The target is a putative MarR family transcriptional regulator from Actinomycetes. Its site is a helical surface of mostly small or nonpolar side chains, with several polar and charged residues among them. The binder is a 120-residue nanobody (VHH).

Target sequence: MEPDLRLDSQVCFALYSAARAAQSAYRPLLAELDLTYPQWLVLLALWEEDGLTVGALGERLHLDSGTLSPLLRRMETRGVLTRQRAETDARTVTLHLTPEGRDLRGRAGDVQRCLVPLVDLDADEAATLRDLAHRLVASTERRTLTGRNGESE

Starting design: EVQLVESGGGLVQPGGSLRLSCAASGFTDPILYMSWVRQAPGKGLEWIGRIGFLGTTKYNPSLKSLVTISRDNSKNTLYLQMNSLRAEDTATYYCATLVLTRGGRYREYWGQGTTVTVSS

In silico complex, binder last:
């Protein structure tokens, strides 16, 4: 069986392209809020669950500490979150929204209202795409976490 | 059919104030930026400022103290408040929009302009 190497047949290229298109659409709106797309993702996570550890956030966003630390420092300087050492473990850093960071949540609906008309997918199609993308990410991470290629040679 | 219609122009005395409006109709895609630009007789275009979908404004520094731009998304209308008008503010004032269309492209639309004359 001959492999299908046509570009338009590549699922990973479709995902790459869709991700870039989405970030491009977000960029002008997020610039009004003085936010980058990665900072927006951090806020989405903290609006859902404030007080996350840096480690938990990194896992949730699939970002390593080298990427996440300067991002969080900029957000703290921006005044939208603070970093605190946990009372029970001084080596653990937790992330907390400031009042400004919480207030930006009110603007999140406006961002989505601007972008929703541009998406040519109905609600079921969008949910399916999201779930399939999550499944691809999870299967890749599961293989990495086990460090195994199989039971035995 | 998309339309941008400016209004509120006319004759005003030096030192006076004037409020221009730009009504946007027929747009099915979101309007990211709405801008004011003016052209004095025999001169080039001069950017006045813009307002984003979320209300963030940016102004030409030389005009910043004299003008205020606002936007009412419920009426899809852009406003320009001008104060302390002088003869050099005599110009045609244009409304311009930047729209993000389906397919991820940007489209620019312009109104036909409204004329402001500042004269005794």
């Amino acid at each position: 069986m001959e492999p299908d190497l046509r570009l338009d047949s590549q699922v990973c290229f479709a995902l790459y392209s869709a991700a870039r298109a989405a970030q491009s659409a977000y960029r002008p709106l997020l610039a009004e809020l003085d936010l980058t797309y990665p900072q927006w993702l951090v806020l989405l996570a903290l609006w859902e669950e404030d007080g996350l550890t840096v480690g938990a956030l990194g896992e949730r966003l699939h970002l390593d500490s080298g990427t996440l630390s300067p991002l969080l420092r900029r957000m703290e300087t921006r005044g939208v979150l603070t970093r605190q050492r946990a009372e029970t473990d001084a080596r653990t850093v937790t992330l907390h929204l400031t009042p400004e960071g919480r207030d930006l949540r009110g603007r999140a609906g406006d961002v989505q209202r601007c972008l929703v008309p541009l998406v040519d997918l109905d609600a079921d199609e969008a949910a399916t795409l999201r779930d399939l993308a999550h499944r691809l990410v999870a299967s890749t991470e599961r293989r990495t976490l086990t460090g195994r290629n199989g039971e035995s040679e | 059919e998309v339309q941008l219609v400016e209004s509120g122009g006319g004759l005003v005395q030096p030192g006076g104030s004037l409020r221009l409006s730009c009504a946007a109709s027929g747009f099915t895609d979101p309007i990211l930026y709405m801008s004011w630009v003016r052209q004095a007789p025999g001169k080039g275009l001069e950017w006045i400022g813009r307002i984003g979908f979320l209300g963030t404004t940016k102004y030409n520094p030389s005009l910043k103290s004299l003008v205020t731009i606002s936007r009412d998304n419920s009426k899809n209308t852009l406003y320009l408040q001008m104060n302390s008008l002088r003869a050099e503010d005599t110009a045609t004032y244009y409304c311009a929009t930047l729209v993000l269309t389906r397919g991820g492209r940007y489209r620019e639309y312009w109104g036909q302009g409204t004329t402001v004359t500042v004269s005794s």

All structures and binding effects here are computed and await experimental confirmation. Numbering is sequential along each chain and follows no antibody scheme.

At the start, CDR1 places P30 against target C114 and L118, and L32 against target P28 and L29. In CDR2, F53 rests on target L29 and C114, L54 on target E32, L33 and D110, and the backbones of F53, L54 and T56 hydrogen-bond to target E32. CDR3 reaches target L118 through L100 and R102. Each mutant is made from, and compared with, the working design, meaning the best design so far.

## Mutant 1: Y106→F

Binding with Y106→F is predicted to hold. In CDR3, Y106 only grazes target S24 and P28, while phenylalanine settles against P28. The tyrosine hydroxyl appears to contribute little in this pose, and the starting design remains the working design.

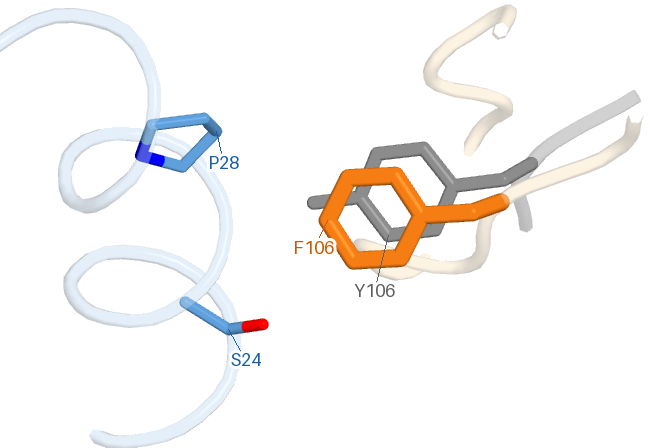
Y106→F beside target S24 and P28, with the old side chain gray, the new one orange and target residues blue. Dashes in these pictures mark polar contacts in a single prediction; the discussion ignores those that don't recur across predictions.

## Mutant 2: L32→W

For L32→W, the prediction is greatly reduced binding. The CDR1 leucine lies against target P28 and L29, whereas the tryptophan mutant cannot be placed reliably on the target. The rigid indole may be too large for the space that leucine fills.

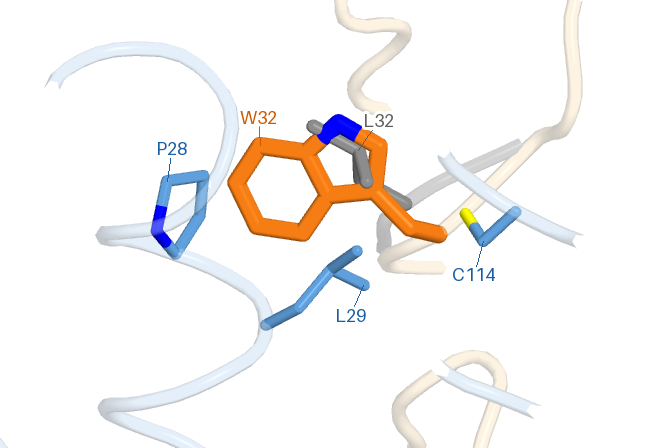
L32→W with target P28, L29 and C114.

## Mutant 3: L100→I

The L100→I mutant is predicted to bind on par with the working design. Either side chain at this CDR3 position contacts target A25 and L118, suggesting that this nonpolar patch tolerates a shift in branching. The change is not carried forward.

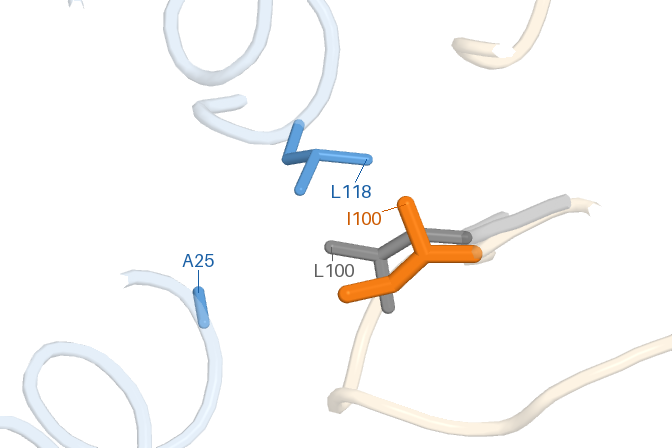
L100→I with target A25 and L118.

## Mutant 4: L32→R/F53→Y

What L32→R/F53→Y does is sharply reduce predicted binding. Binder L32 and F53 both lean on target L29, and no dependable pose emerges once they are replaced. Burying a charge or an added hydroxyl there could be costly, but the two effects cannot be separated.

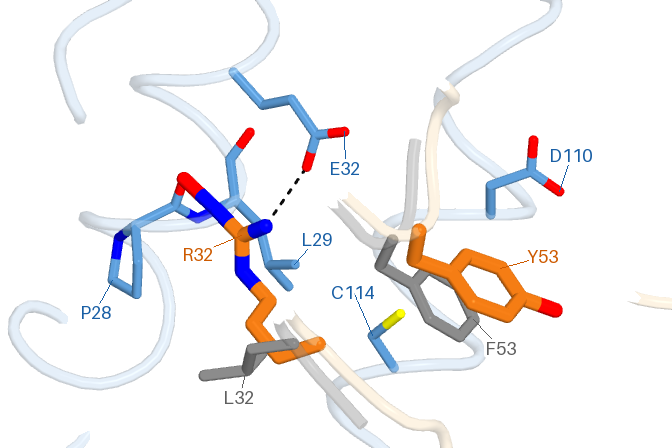
L32→R/F53→Y with target P28, L29, E32, D110 and C114.

## Mutant 5: D29→L/R102→Y

D29→L/R102→Y yields a binder expected to grip the target more firmly. In CDR1, D29 only brushes target L118, whereas leucine packs against it, a better chemical match. In CDR3, R102 gives up its contact with target L118 and its hydrogen bond to the target P117 backbone, and tyrosine finds no lasting partner.

Elsewhere, binder Y33 gains packing and a hydrogen bond at target P28, the binder G55 backbone bonds to target E32, and binder P30 leaves target L118. Neither change can be credited alone, and both enter the working design.

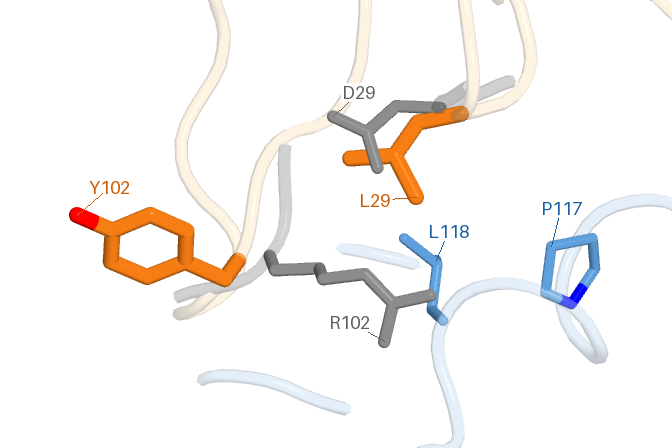
D29→L/R102→Y with target P117 and L118, the old binder laid onto the new pose.

## Mutant 6: Y106→F

Modelled binding with Y106→F holds in this background. Binder Y106 now rests on target P28 and hydrogen-bonds to the backbone and side chain of target S24. Phenylalanine keeps no steady contact, and the links from binder Y33 to target P28 and from binder G104 to target S24 also disappear. The contacts do not explain why these losses cost so little. Tyrosine stays.

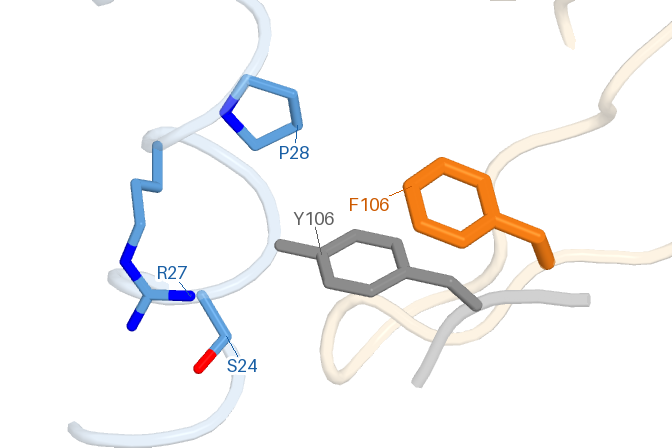
Y106→F with target S24, R27 and P28.

## Mutant 7: L32→P/Y33→L

The prediction for L32→P/Y33→L is much weaker binding. Together these CDR1 residues cover target P28, L29 and E32, with Y33 bonding to the P28 backbone, and the mutant has no credible pose. Proline may distort the loop and the leucine side chain cannot hydrogen-bond, so either change could be responsible.

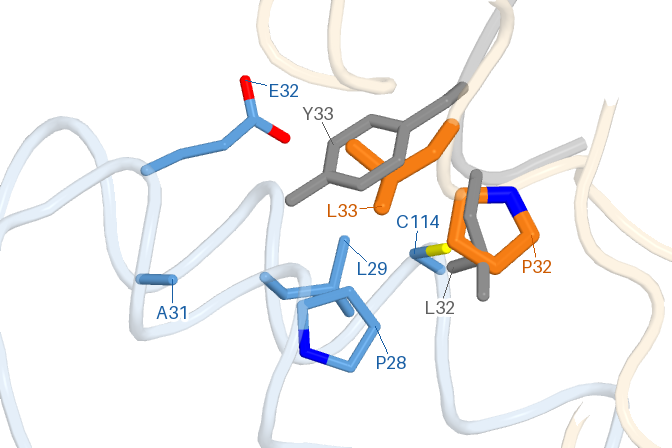
L32→P/Y33→L with target P28, L29, A31, E32 and C114.

## Mutant 8: Y33→L/L54→R

The Y33→L/L54→R mutant is expected to bind far more loosely than the working design. Binder Y33 engages target P28, while L54 nestles among target L29, E32, L33 and D110 and bonds through its backbone to target E32 and R107. No reliable complex is found for the mutant. Arginine plausibly suits this partly nonpolar niche near R107 poorly, although losing the tyrosine may also matter.

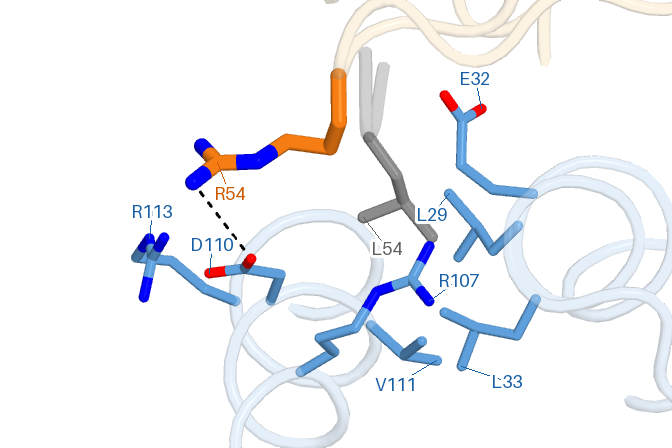
L54→R with target L29, E32, L33, R107, D110, V111 and R113.

## Mutant 9: V99→T

What V99→T does is boost predicted binding. Neither valine nor threonine at this CDR3 position contacts the target consistently, but binder Y106 gains packing against target S24. Threonine adds a hydroxyl to a similar shape, so it may act indirectly by adjusting the loop. The change joins the working design.

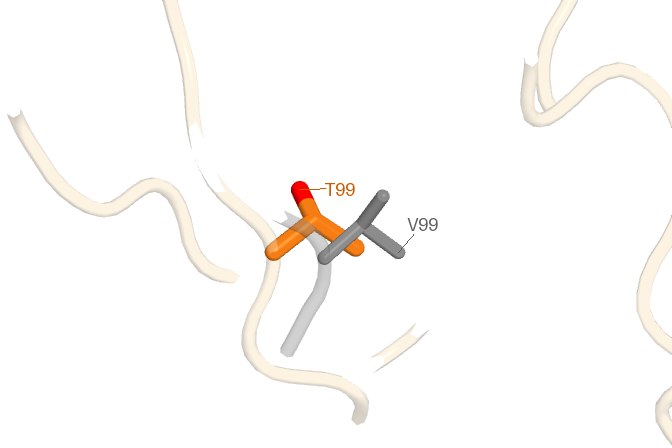
V99→T, with no target residue close enough to be drawn.

## Mutant 10: L29→I

L29→I yields a binder predicted to grip more firmly than the working design. Both isomers lie against target L118 from CDR1. The differences arise elsewhere: binder T56 gains a hydrogen bond to the target E32 backbone, and binder L100 trades target L118 for S24. Branching closer to the backbone may subtly reseat the nanobody. Isoleucine is carried forward.

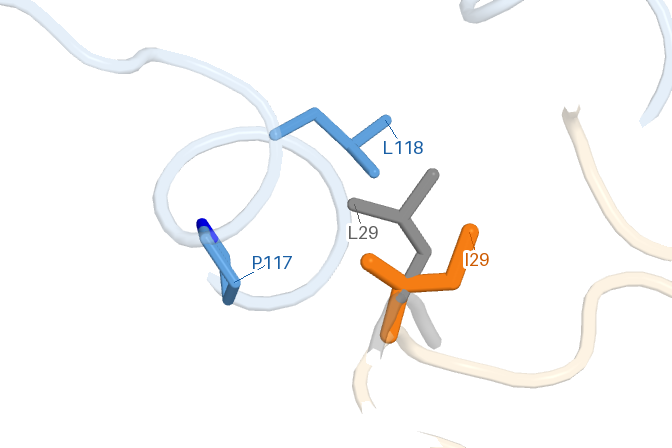
Binder L29→I with target P117 and L118.

## Mutant 11: Y106→F

Binding with Y106→F is predicted to worsen greatly in this background. Binder Y106 now packs against target S24 and P28 and hydrogen-bonds to the S24 backbone and to target R27. Phenylalanine retains only P28, and binder L100 and G104 also lose hold of target S24. The hydroxyl, dispensable in mutants 1 and 6, seems to matter in the present arrangement, perhaps because it now reaches R27.

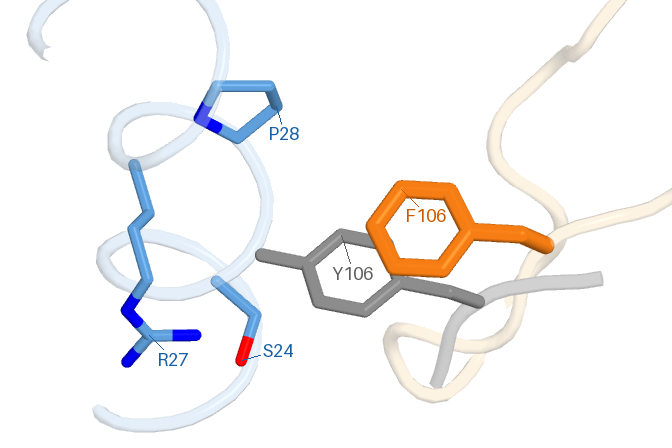
Y106→F with target S24, R27 and P28.

## Mutant 12: G104→F

For G104→F, the computed result is a large loss of binding. The CDR3 glycine bonds through its backbone to target S24. Phenylalanine instead lies against target A21, A25 and L118, while binder L100 returns to target L118 and both it and Y106 stop packing on S24. The added nonpolar contact apparently cannot make up for disturbing the loop's fit around S24.

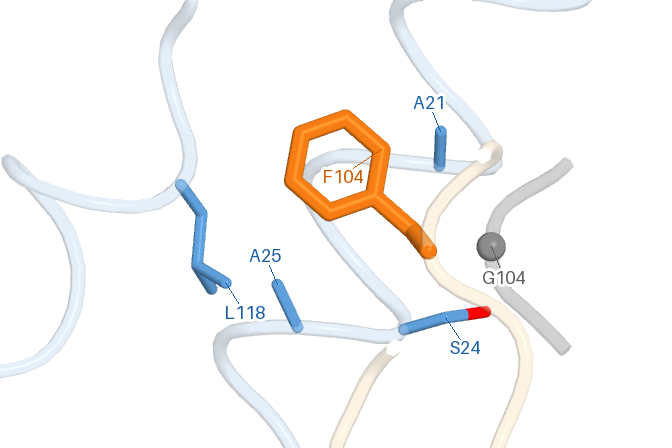
G104→F with target A21, S24, A25 and L118.

## Mutant 13: Y106→Q

Y106→Q yields a binder modelled to grip far less firmly. Glutamine keeps none of the tyrosine's contacts with target S24, R27 and P28, and binder Y33 releases P28 too. New packing by binder L100 on target P28 and Y102 on target A21 and A22 does not compensate. A polar group without the ring appears insufficient.

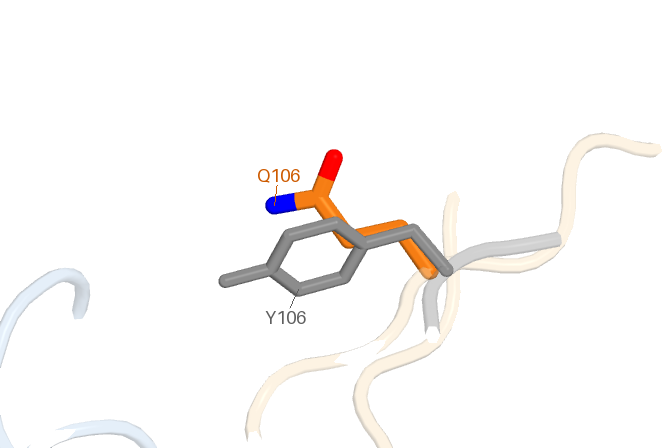
Y106→Q, the old binder laid onto the new pose, with no target residue close enough to be drawn.

## Mutant 14: L32→P

What L32→P does is severely weaken predicted binding. With the leucine that covers target P28 and L29 replaced, the nanobody has no trustworthy placement, so this change is damaging even without the Y33→L of mutant 7. Together with the tryptophan result, this suggests a need for a medium-sized aliphatic side chain on an undistorted backbone.

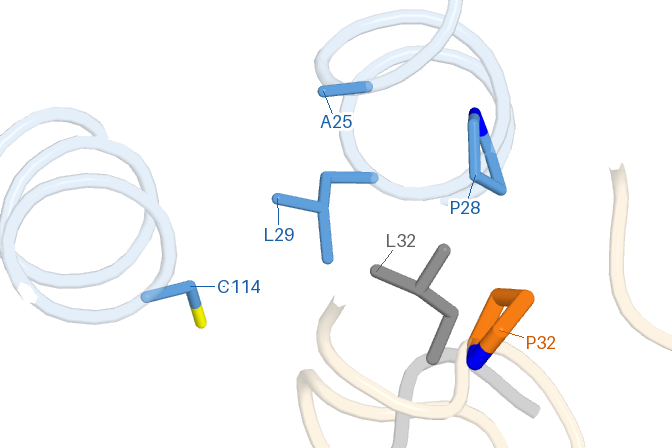
L32→P with target A25, P28, L29 and C114.

## Mutant 15: G52→Y/G104→E

G52→Y/G104→E yields a binder expected to hold the target much less firmly. In CDR2, G52 sits just within reach of target E32, while binder G104 bonds to target S24. The mutant has no well-defined pose. Both glycines may allow a close approach that larger side chains obstruct, but their individual shares are unresolved.

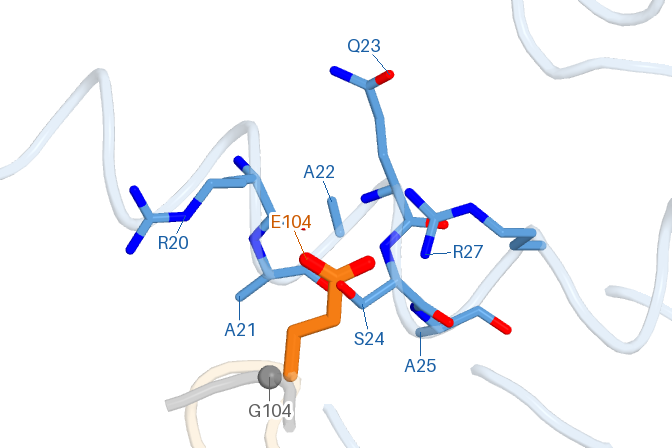
G104→E with target R20 through A25 and R27, the mutant laid onto the earlier design's pose.

## Mutant 16: G52→R

Computed binding with G52→R worsens sharply. Glycine only skims target E32, and although arginine could in principle pair with that acid, no convincing complex results. A long side chain may crowd out the hydrogen bonds that the neighboring CDR2 backbone makes to E32.

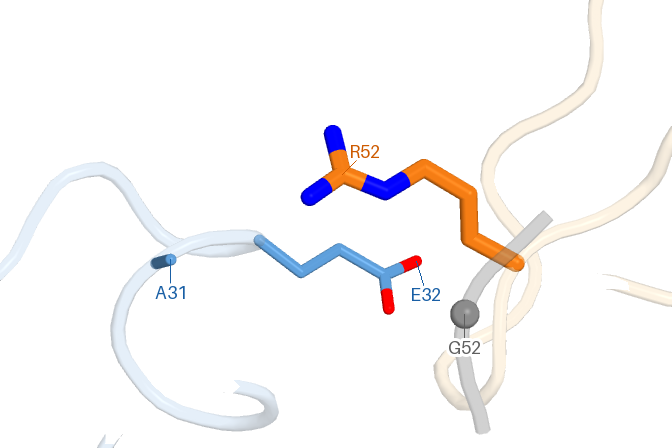
G52→R with target A31 and E32.

## Mutant 17: Y33→F/Y106→A

The prediction for Y33→F/Y106→A is greatly reduced binding. The tyrosines both touch target P28 and supply hydrogen bonds, whereas neither replacement stays in contact. Binder L100 and G104 lose target S24, and binder Y102 moves onto target A21, A22 and L118. Since other Y106 changes are harmful alone in this background, the cost of Y33→F remains uncertain.

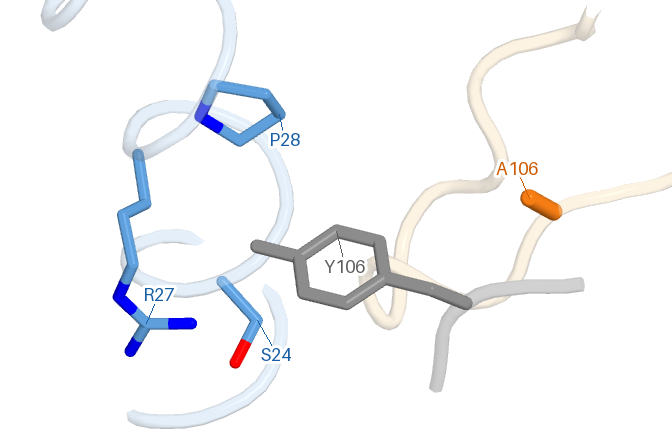
Y106→A with target S24, R27 and P28.

## Mutant 18: Y106→R

The Y106→R mutant is predicted to bind more loosely than the working design. Arginine merely grazes target P28 and loses the bonds to target S24 and R27, while binder Y33 lets go of P28. Binder L100 shifts from target S24 to L29 and L118, and binder Y102 meets target A21. This repacking may be why the loss is smaller than with glutamine. The change is not kept.

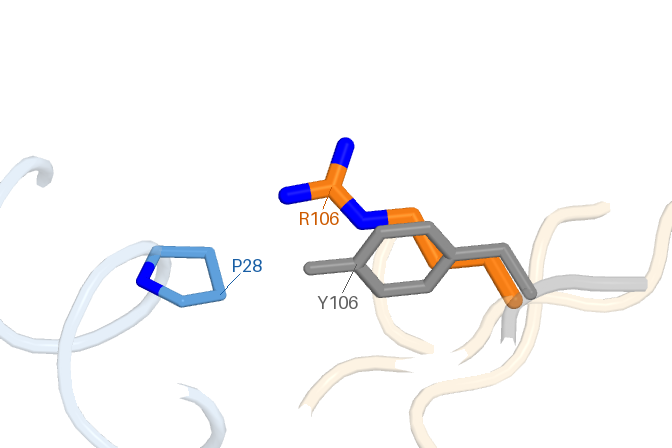
Y106→R with target P28, the old binder laid onto the new pose.

## Final design

The best design overall is mutant 10, which differs from the start by D29→I/V99→T/R102→Y. It is predicted to bind far better than the starting design, with moderate confidence in the modelled interface.

Final sequence: EVQLVESGGGLVQPGGSLRLSCAASGFTIPILYMSWVRQAPGKGLEWIGRIGFLGTTKYNPSLKSLVTISRDNSKNTLYLQMNSLRAEDTATYYCATLTLTYGGRYREYWGQGTTVTVSS

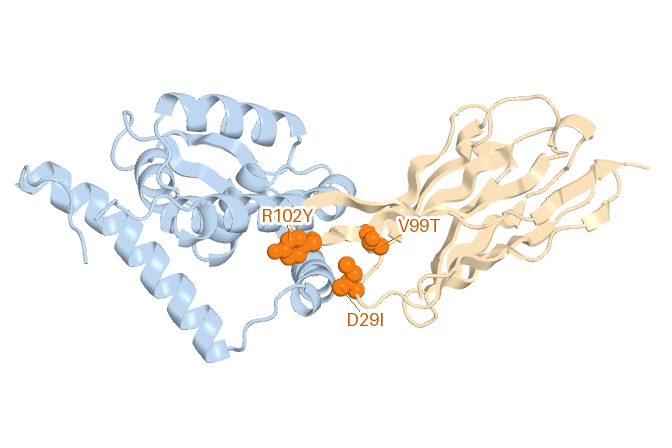
The final complex, with the target pale blue, the binder pale orange and side chains that differ from the start as orange spheres.

## What the target wants from a binder

The predictions favor nonpolar side chains over the target's nonpolar surface: binder I29 on target L118, P30 on target C114 and P117, L32 on target P28 and L29, and F53 and L54 around target L29. Isoleucine outperforms leucine at binder position 29, while the two are comparable at position 100 in the starting background.

They also favor polar anchors beside that packing. Binder residues 53 to 56 hold target E32 largely through their backbone, binder Y33 bonds to the target P28 backbone, and binder G104 and Y106 hold target S24. In the final background, position 106 appears to need both ring and hydroxyl, and threonine is preferred to valine at position 99 despite making no steady contact.

The predictions disfavor tryptophan or proline at binder position 32, large side chains in place of G52 or G104, and every tested replacement of Y106 once it reaches target R27. Arginine at binder position 32 or 54 and the loss of Y33 also fare poorly, although only paired changes support those cautions.